The starting design is a 64-residue minibinder that lays its first and third helices against a mostly helical surface of its target, a DinB-like domain-containing protein from Planococcaceae.

Target: MNEEIMFRQWKTWRGMIIKLVDKMSEEEADQMPTPFRNSIRWNAGHLATGIDSFVSKSLGTEPFLPQRYKELFASGTSPQNWEGEVPSLEELKQVLRDQPDQIERVTAGKLDSKLLEPFLGMETLGEVLAFMISHDALHLGTMSAIRKTIKIQ

Starting design: SEAYGDINDPNSYVFLLRQQLRALLAAGGLSPDLERKIRRFLAMKSPTEDDVEAIMEAVERHFD

Here is the predicted structure of the unmutated complex.
């Protein structure tokens, strides 16, 4: 796939995620209705954190996001265990909105580069980025299901 | 189509779109109508540009 087309496609998924977050109040974003084990805020932060951590590790650069994001949103974390301040929905939306262009700039011309170690059988940076866009689609669906469950109650 | 590529080419737009649509289905929160449309698209061996545009329009409308 052409790099330009891939990043344009990613912005489409991010646009839908941002529209969903726009419909939430700060209080609604922290609800964890049964049977869900996380929240809208967690899903939004998780999407941002995963790709930021992966790309910075792959390039040997500093992550764009503060370490606090990994503490709150990395795999295995839960909103139930959060202590202290968490990013607002406005901060999360801005992070999600800016991220595709940020990642495109730092990965330009490097998508065929081999990873230091294969990730889930993927061997190049481009393969993992394509996988992470599918990860956005998965979490959009999860966030939509959470929102519908909140609205029923 | 030439712009969207072949469902068997892992570098094509349509191959990646199919992975994204499968991920969306796996999340389980979609209307029955959208699920049916996505499954129909995934069953196509040679989706056209119109098929790609139609499914993405349906997805975007669902989340609008």
């Amino acid at each position: 796939m052409n790099e330009e087309i891939m990043f344009r496609q990613w912005k489409t998924w991010r646009g839908m995620i941002i529209k969903l977050v726009d419909k939430m109040s700060e209080e609604e974003a922290d609800q964890m209705p049964t049977p869900f084990r996380n929240s809208i805020r967690w899903n939004a932060g998780h999407l941002a954190t995963g790709i930021d951590s992966f790309v910075s590790k792959s390039l040997g650069t500093e992550p764009f996001l503060p370490q606090r994001y990994k503490e709150l949103f990395a795999s295995g974390t839960s909103p139930q265990n959060w202590e202290g301040e968490v990013p607002s929905l406005e901060e999360l939306k801005q992070v999600l909105r800016d991220q595709p262009d940020q990642i495109e700039r730092v990965t330009a011309g490097k998508l065929d580069s081999k990873l230091l170690e294969p990730f889930l059988g993927m061997e190049t940076l481009g393969e993992v980025l394509a996988f992470m866009i599918s990860h956005d689609a998965l979490h959009l669906g999860t966030m939509s299901a959470i929102r519908k469950t909140i609205k029923i109650q | 189509s030439e712009a969207y590529g072949d469902i068997n080419d892992p570098n094509s737009y349509v191959f990646l779109l199919r992975q994204q649509l499968r991920a969306l289905l796996a999340a389980g929160g979609l209307s029955p109508d959208l699920e049916r449309k996505i499954r129909r698209f995934l069953a196509m061996k040679s989706p056209t540009e119109d098929d790609v545009e139609a499914i993405m329009e349906a997805v975007e409308r669902h989340f609008d």

All structures are computed, and whether a substitution helps, harms or preserves binding is calculated rather than measured.

On the binder's first helix, Y13 rests against target I5 and Q9, Q20 hydrogen-bonds to target Q9 and W13, and L24 touches that same tryptophan. On the third helix, V59, E60 and F63 gather around target M16, and the terminal D64 forms a salt bridge with target K19. Each candidate is built from the best design so far, the working design, and compared with it. Substitutions always refer to the binder.

With E53→D, predicted binding is essentially unchanged. Neither acid holds a steady contact with the target from this third-helix position. Some contacts shift elsewhere, including loss of the salt bridge to target K19, with little net effect. The starting design remains the working design.

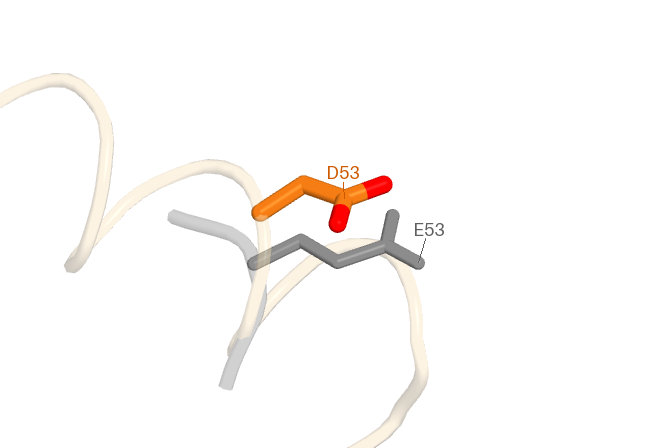
E53→D is shown with the old side chain in gray and the new in orange; target residues, blue in the close-ups, are too distant to appear here. Only one of the repeated predictions is pictured each time, with dashes for its possible hydrogen bonds; the discussion ignores those that don't recur across predictions.

For Y13→E + E49→K, predicted affinity rises sharply. The new glutamate keeps the tyrosine's contact with target I5 and adds a salt bridge to target R8, while binder L21 comes against target W13. Position 49 has no lasting target contact with either charge. The salt bridge is a plausible explanation, although this candidate cannot separate the two substitutions. Both are carried forward.

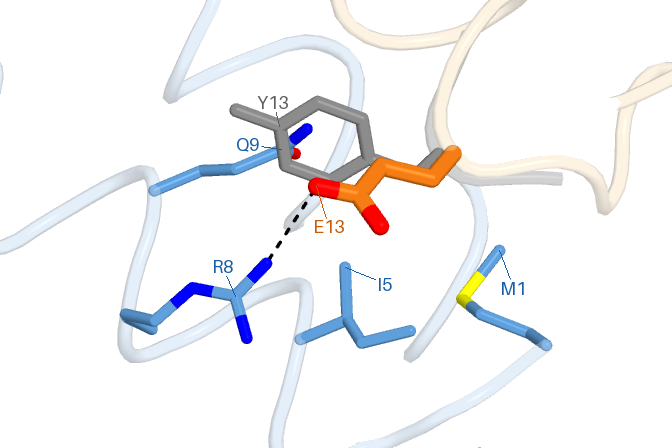
Y13→E is shown with target M1, I5, R8 and Q9.

E57→A is favored by the calculation. Neither residue engages the target, so contacts do not explain the gain, though alanine's preference for helices may steady the third helix. A57 joins the working design.

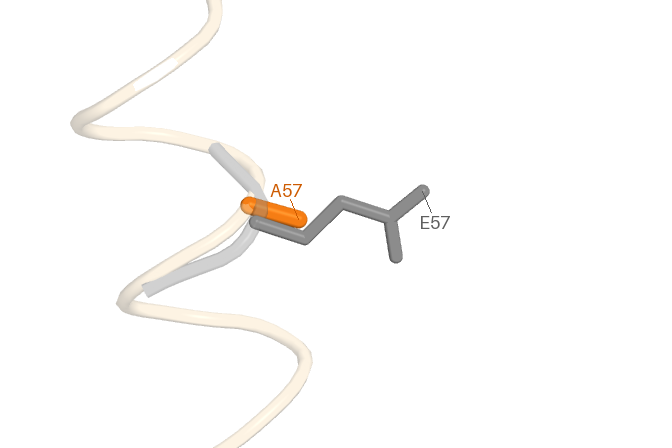
E57→A is shown with no target residue in range.

A27→E + V59→A is expected to reduce affinity. Binder A27 fits against target L138 and G141, whereas glutamate leaves the leucine and reaches target T142. Shortening V59 gives up target W13 and most of the contact with target M16. Either a charge in a close-fitting site or lost hydrophobic packing could be responsible, and neither substitution is kept.

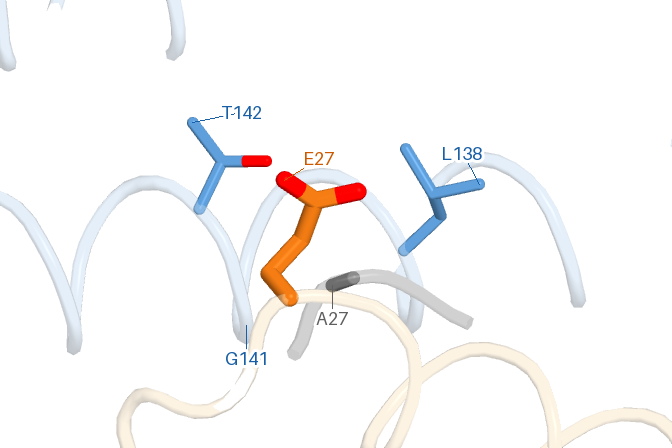
A27→E is shown with target L138, G141 and T142.

With L17→E, predicted affinity falls steeply. The leucine only grazes target Q9, and glutamate makes fuller contact there, but binder L21, L24 and A27 lose their respective contacts with target W13, A137 and L138. This suggests that L17, which is retained, helps position the first helix while contributing little direct contact.

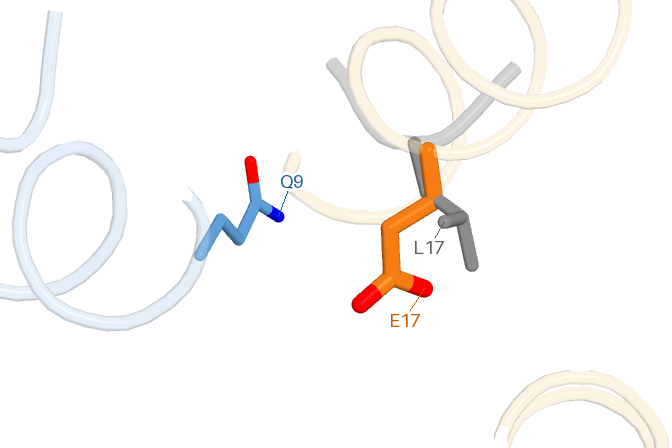
L17→E is shown beside target Q9.

The candidate A23→W + E60→Q is less likely to bind, by the model. Tryptophan keeps alanine's contacts with target S134 and L138 and adds target F131 and H135. Glutamine, like the glutamate it replaces, lies against target T12 and M16. However, binder Q20 loses target I133, and binder L21 loses target W13. The bulky ring may displace the helix, though the lost charge could also matter. The pair is set aside.

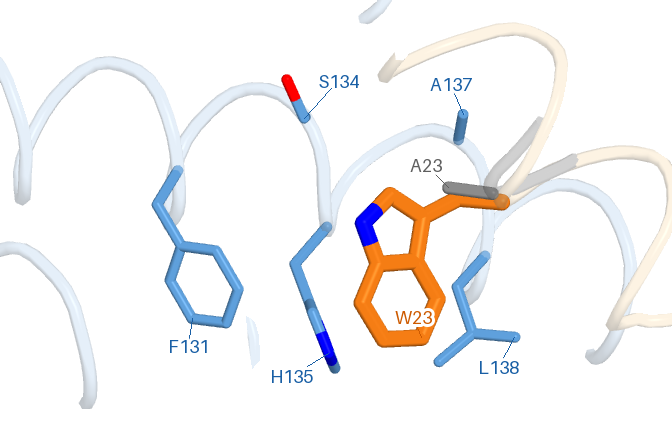
A23→W is shown with target F131, S134, H135, A137 and L138.

Q20→R greatly reduces predicted binding. Glutamine hydrogen-bonds to target Q9 and W13 while nestling against target I133. With arginine, the model cannot place the binder reliably, so there are no new contacts to interpret. A longer, charged side chain probably cannot meet the same geometry, and Q20 stays.

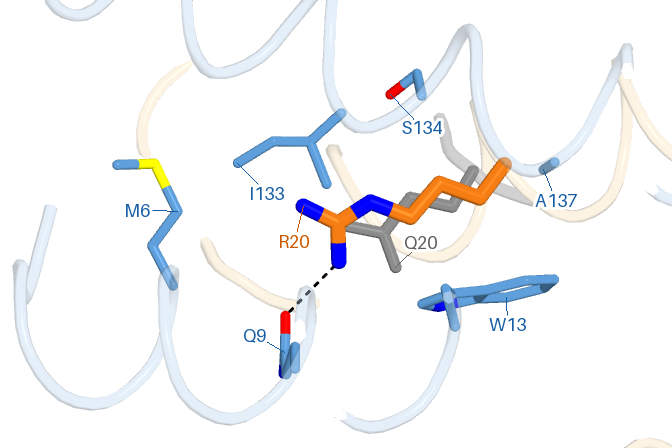
Q20→R is shown with target M6, Q9, W13, I133, S134 and A137.

L21→K is strongly disfavored by the calculation. Leucine offers a nonpolar surface to target W13, whereas the lysine candidate has no dependable binding arrangement. A likely cost is that a charged group must shed water to occupy a hydrophobic site. Leucine is retained.

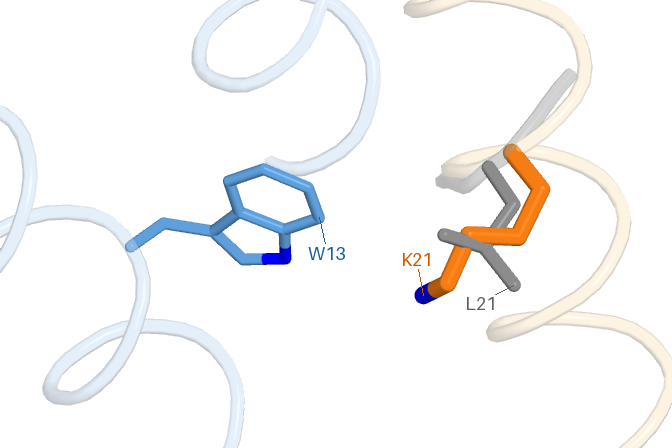
L21→K is shown beside target W13.

For E13→D, predicted affinity falls sharply. In the working design, E13 touches target I5, pairs with target R8 and has a backbone hydrogen bond with target Q9. Aspartate leaves the binder's placement uncertain. It carries the same charge but is one methylene shorter, which suggests that charge is insufficient here without reach. The working design keeps glutamate.

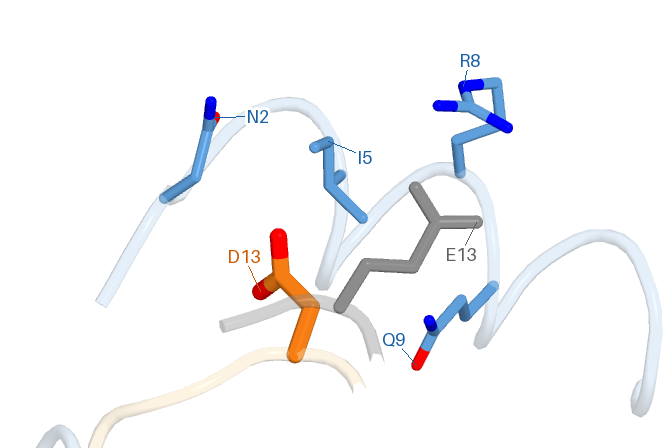
E13→D is shown with target N2, I5, R8 and Q9.

E13→L makes the design much less likely to bind, by the model. Leucine lies against target I5 and Q9, as the original tyrosine does, but cannot form the salt bridge to target R8. The backbone hydrogen bond also disappears, as does the contact between binder L21 and target W13. Nonpolar packing apparently cannot replace the charge pair, and the substitution is dropped.

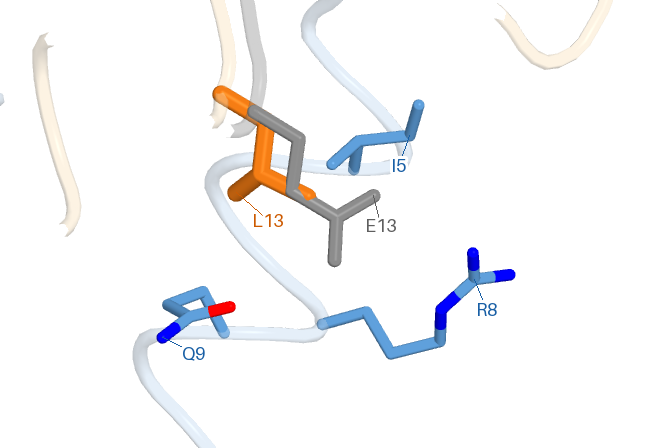
E13→L is shown with target I5, R8 and Q9.

With L24→E, predicted binding is greatly reduced. Leucine covers target W13 and A137, and the glutamate candidate yields no trustworthy model of the complex. This largely nonpolar patch presumably offers a carboxylate little in return for the water it loses. L24 remains.

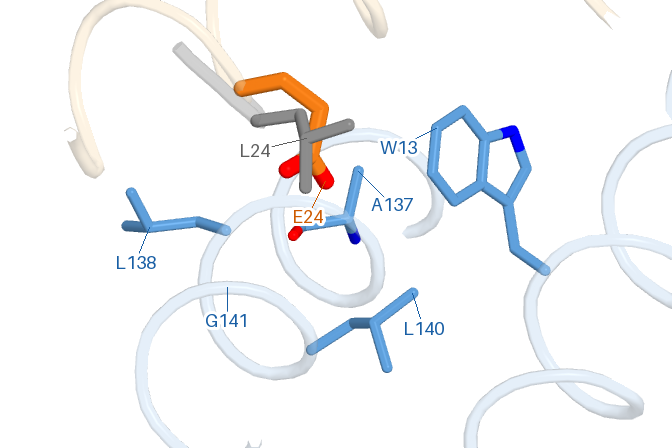
L24→E is shown with target W13, A137, L138, L140 and G141.

The calculation strongly disfavors E13→L + M56→I. The pair removes the partner of target R8 and puts a β-branched residue where methionine lightly brushes target T12, W13 and M16. The resulting binding geometry is unresolved. Because E13→L is already very damaging alone, little can be inferred about isoleucine, and neither is adopted.

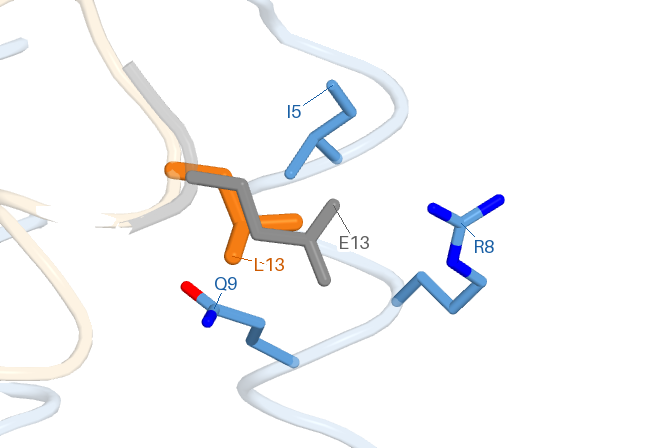
E13→L, from the paired substitution, is shown with target I5, R8 and Q9.

For L16→Q + E60→Y, predicted affinity falls. Binder L16 skims target M1, I5, Q9 and A130, while glutamine settles against M1 alone. At position 60, tyrosine keeps the contact with target M16 but loses target T12. Added polarity at one site or a poorer fit at the other might account for the result. The working design stands.

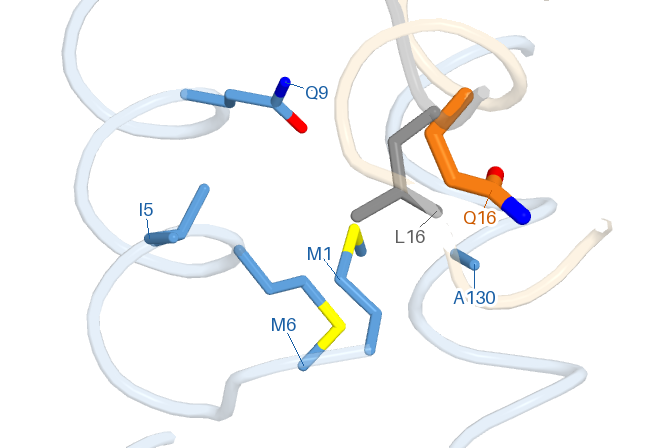
L16→Q is shown with target M1, I5, M6, Q9 and A130.

E13→W is expected to reduce affinity greatly. The new ring contacts target I5 and Q9 but loses the pairing with target R8, and binder L21 and L24 slip from target W13 and A137, respectively. Taken with tyrosine, leucine and aspartate, this suggests that the position needs both a negative charge and the length to deliver it. Glutamate is kept.

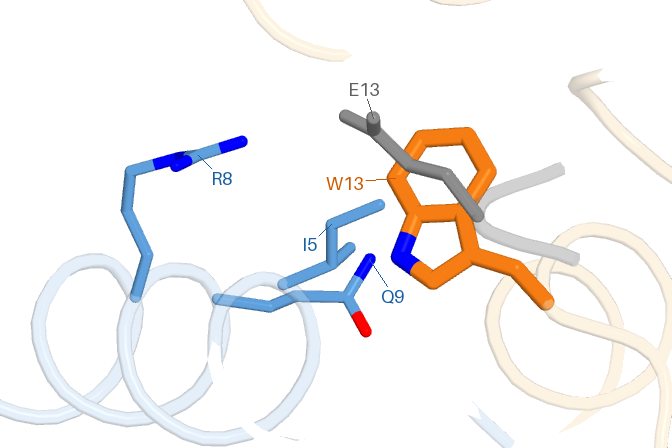
E13→W is shown with target I5, R8 and Q9.

With F63→H + D64→E, predicted binding is reduced. Phenylalanine spans target M16, L140 and S144, whereas the smaller, more polar histidine keeps only L140. At position 64, glutamate loses the salt bridge to target K19 and the backbone hydrogen bond with target K23. Either set of losses could matter, and both original residues stay.

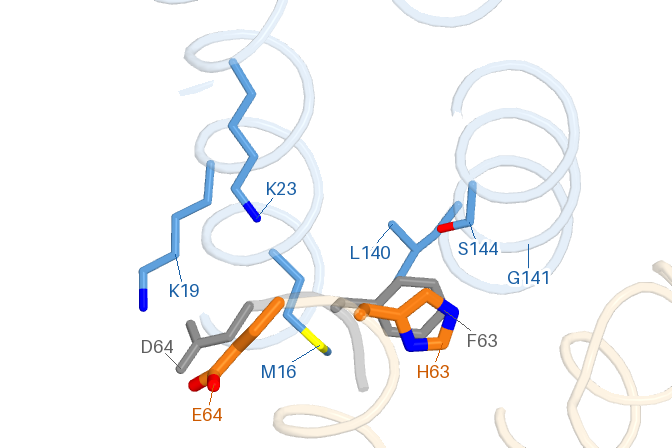
F63→H + D64→E is shown with target M16, K19, K23, L140, G141 and S144.

With R61→K, predicted binding is improved. Both side chains are positive, and neither makes a persistent target contact from this third-helix position, so the interface offers no evident reason. K61 enters the working design.

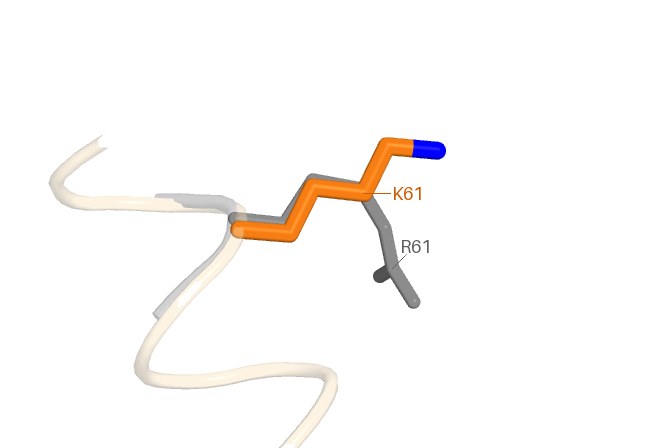
R61→K is shown with no target residue in range.

N11→E leaves predicted binding about the same. Either loop residue touches target M1 and hydrogen-bonds to its backbone. Glutamate also comes near the like-charged target D112, without a clear net penalty. The working design keeps asparagine.

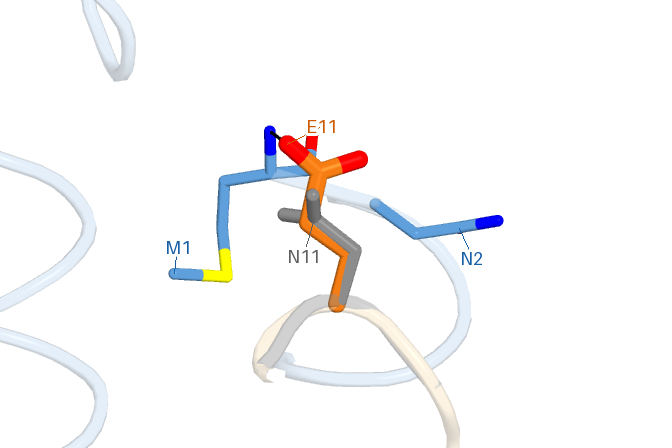
N11→E is shown with target M1 and N2.

The best design overall carries Y13→E + E49→K + E57→A + R61→K. Its predicted binding is greatly improved over the start, and its interface is modelled with confidence.

Final design: SEAYGDINDPNSEVFLLRQQLRALLAAGGLSPDLERKIRRFLAMKSPTKDDVEAIMAAVEKHFD

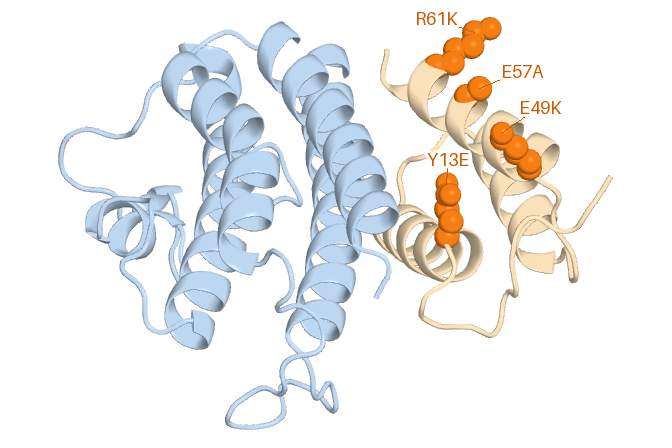
The final complex is shown with the target in pale blue, the binder in pale orange and the side chains that differ from the start as orange spheres.

Against this target, the predictions favor a binder that combines hydrophobic packing with precisely placed polar groups. On the first helix, they prefer glutamate at position 13 to reach target R8, and glutamine at 20 to hydrogen-bond with target Q9 and W13. Leucines at 21 and 24 cover that tryptophan, and another at 17 appears to support them. Less certain evidence, from paired substitutions, favors small residues at binder positions 23 and 27 against target L138, hydrophobic V59 and F63 with E60 around target M16, and D64 opposite target K19. Away from the interface, A57 and K61 are preferred for reasons the contacts do not reveal. The calculations argue most strongly against charged replacements at binder positions 17, 20, 21 and 24, and against a shorter acid or an uncharged, hydrophobic side chain at 13.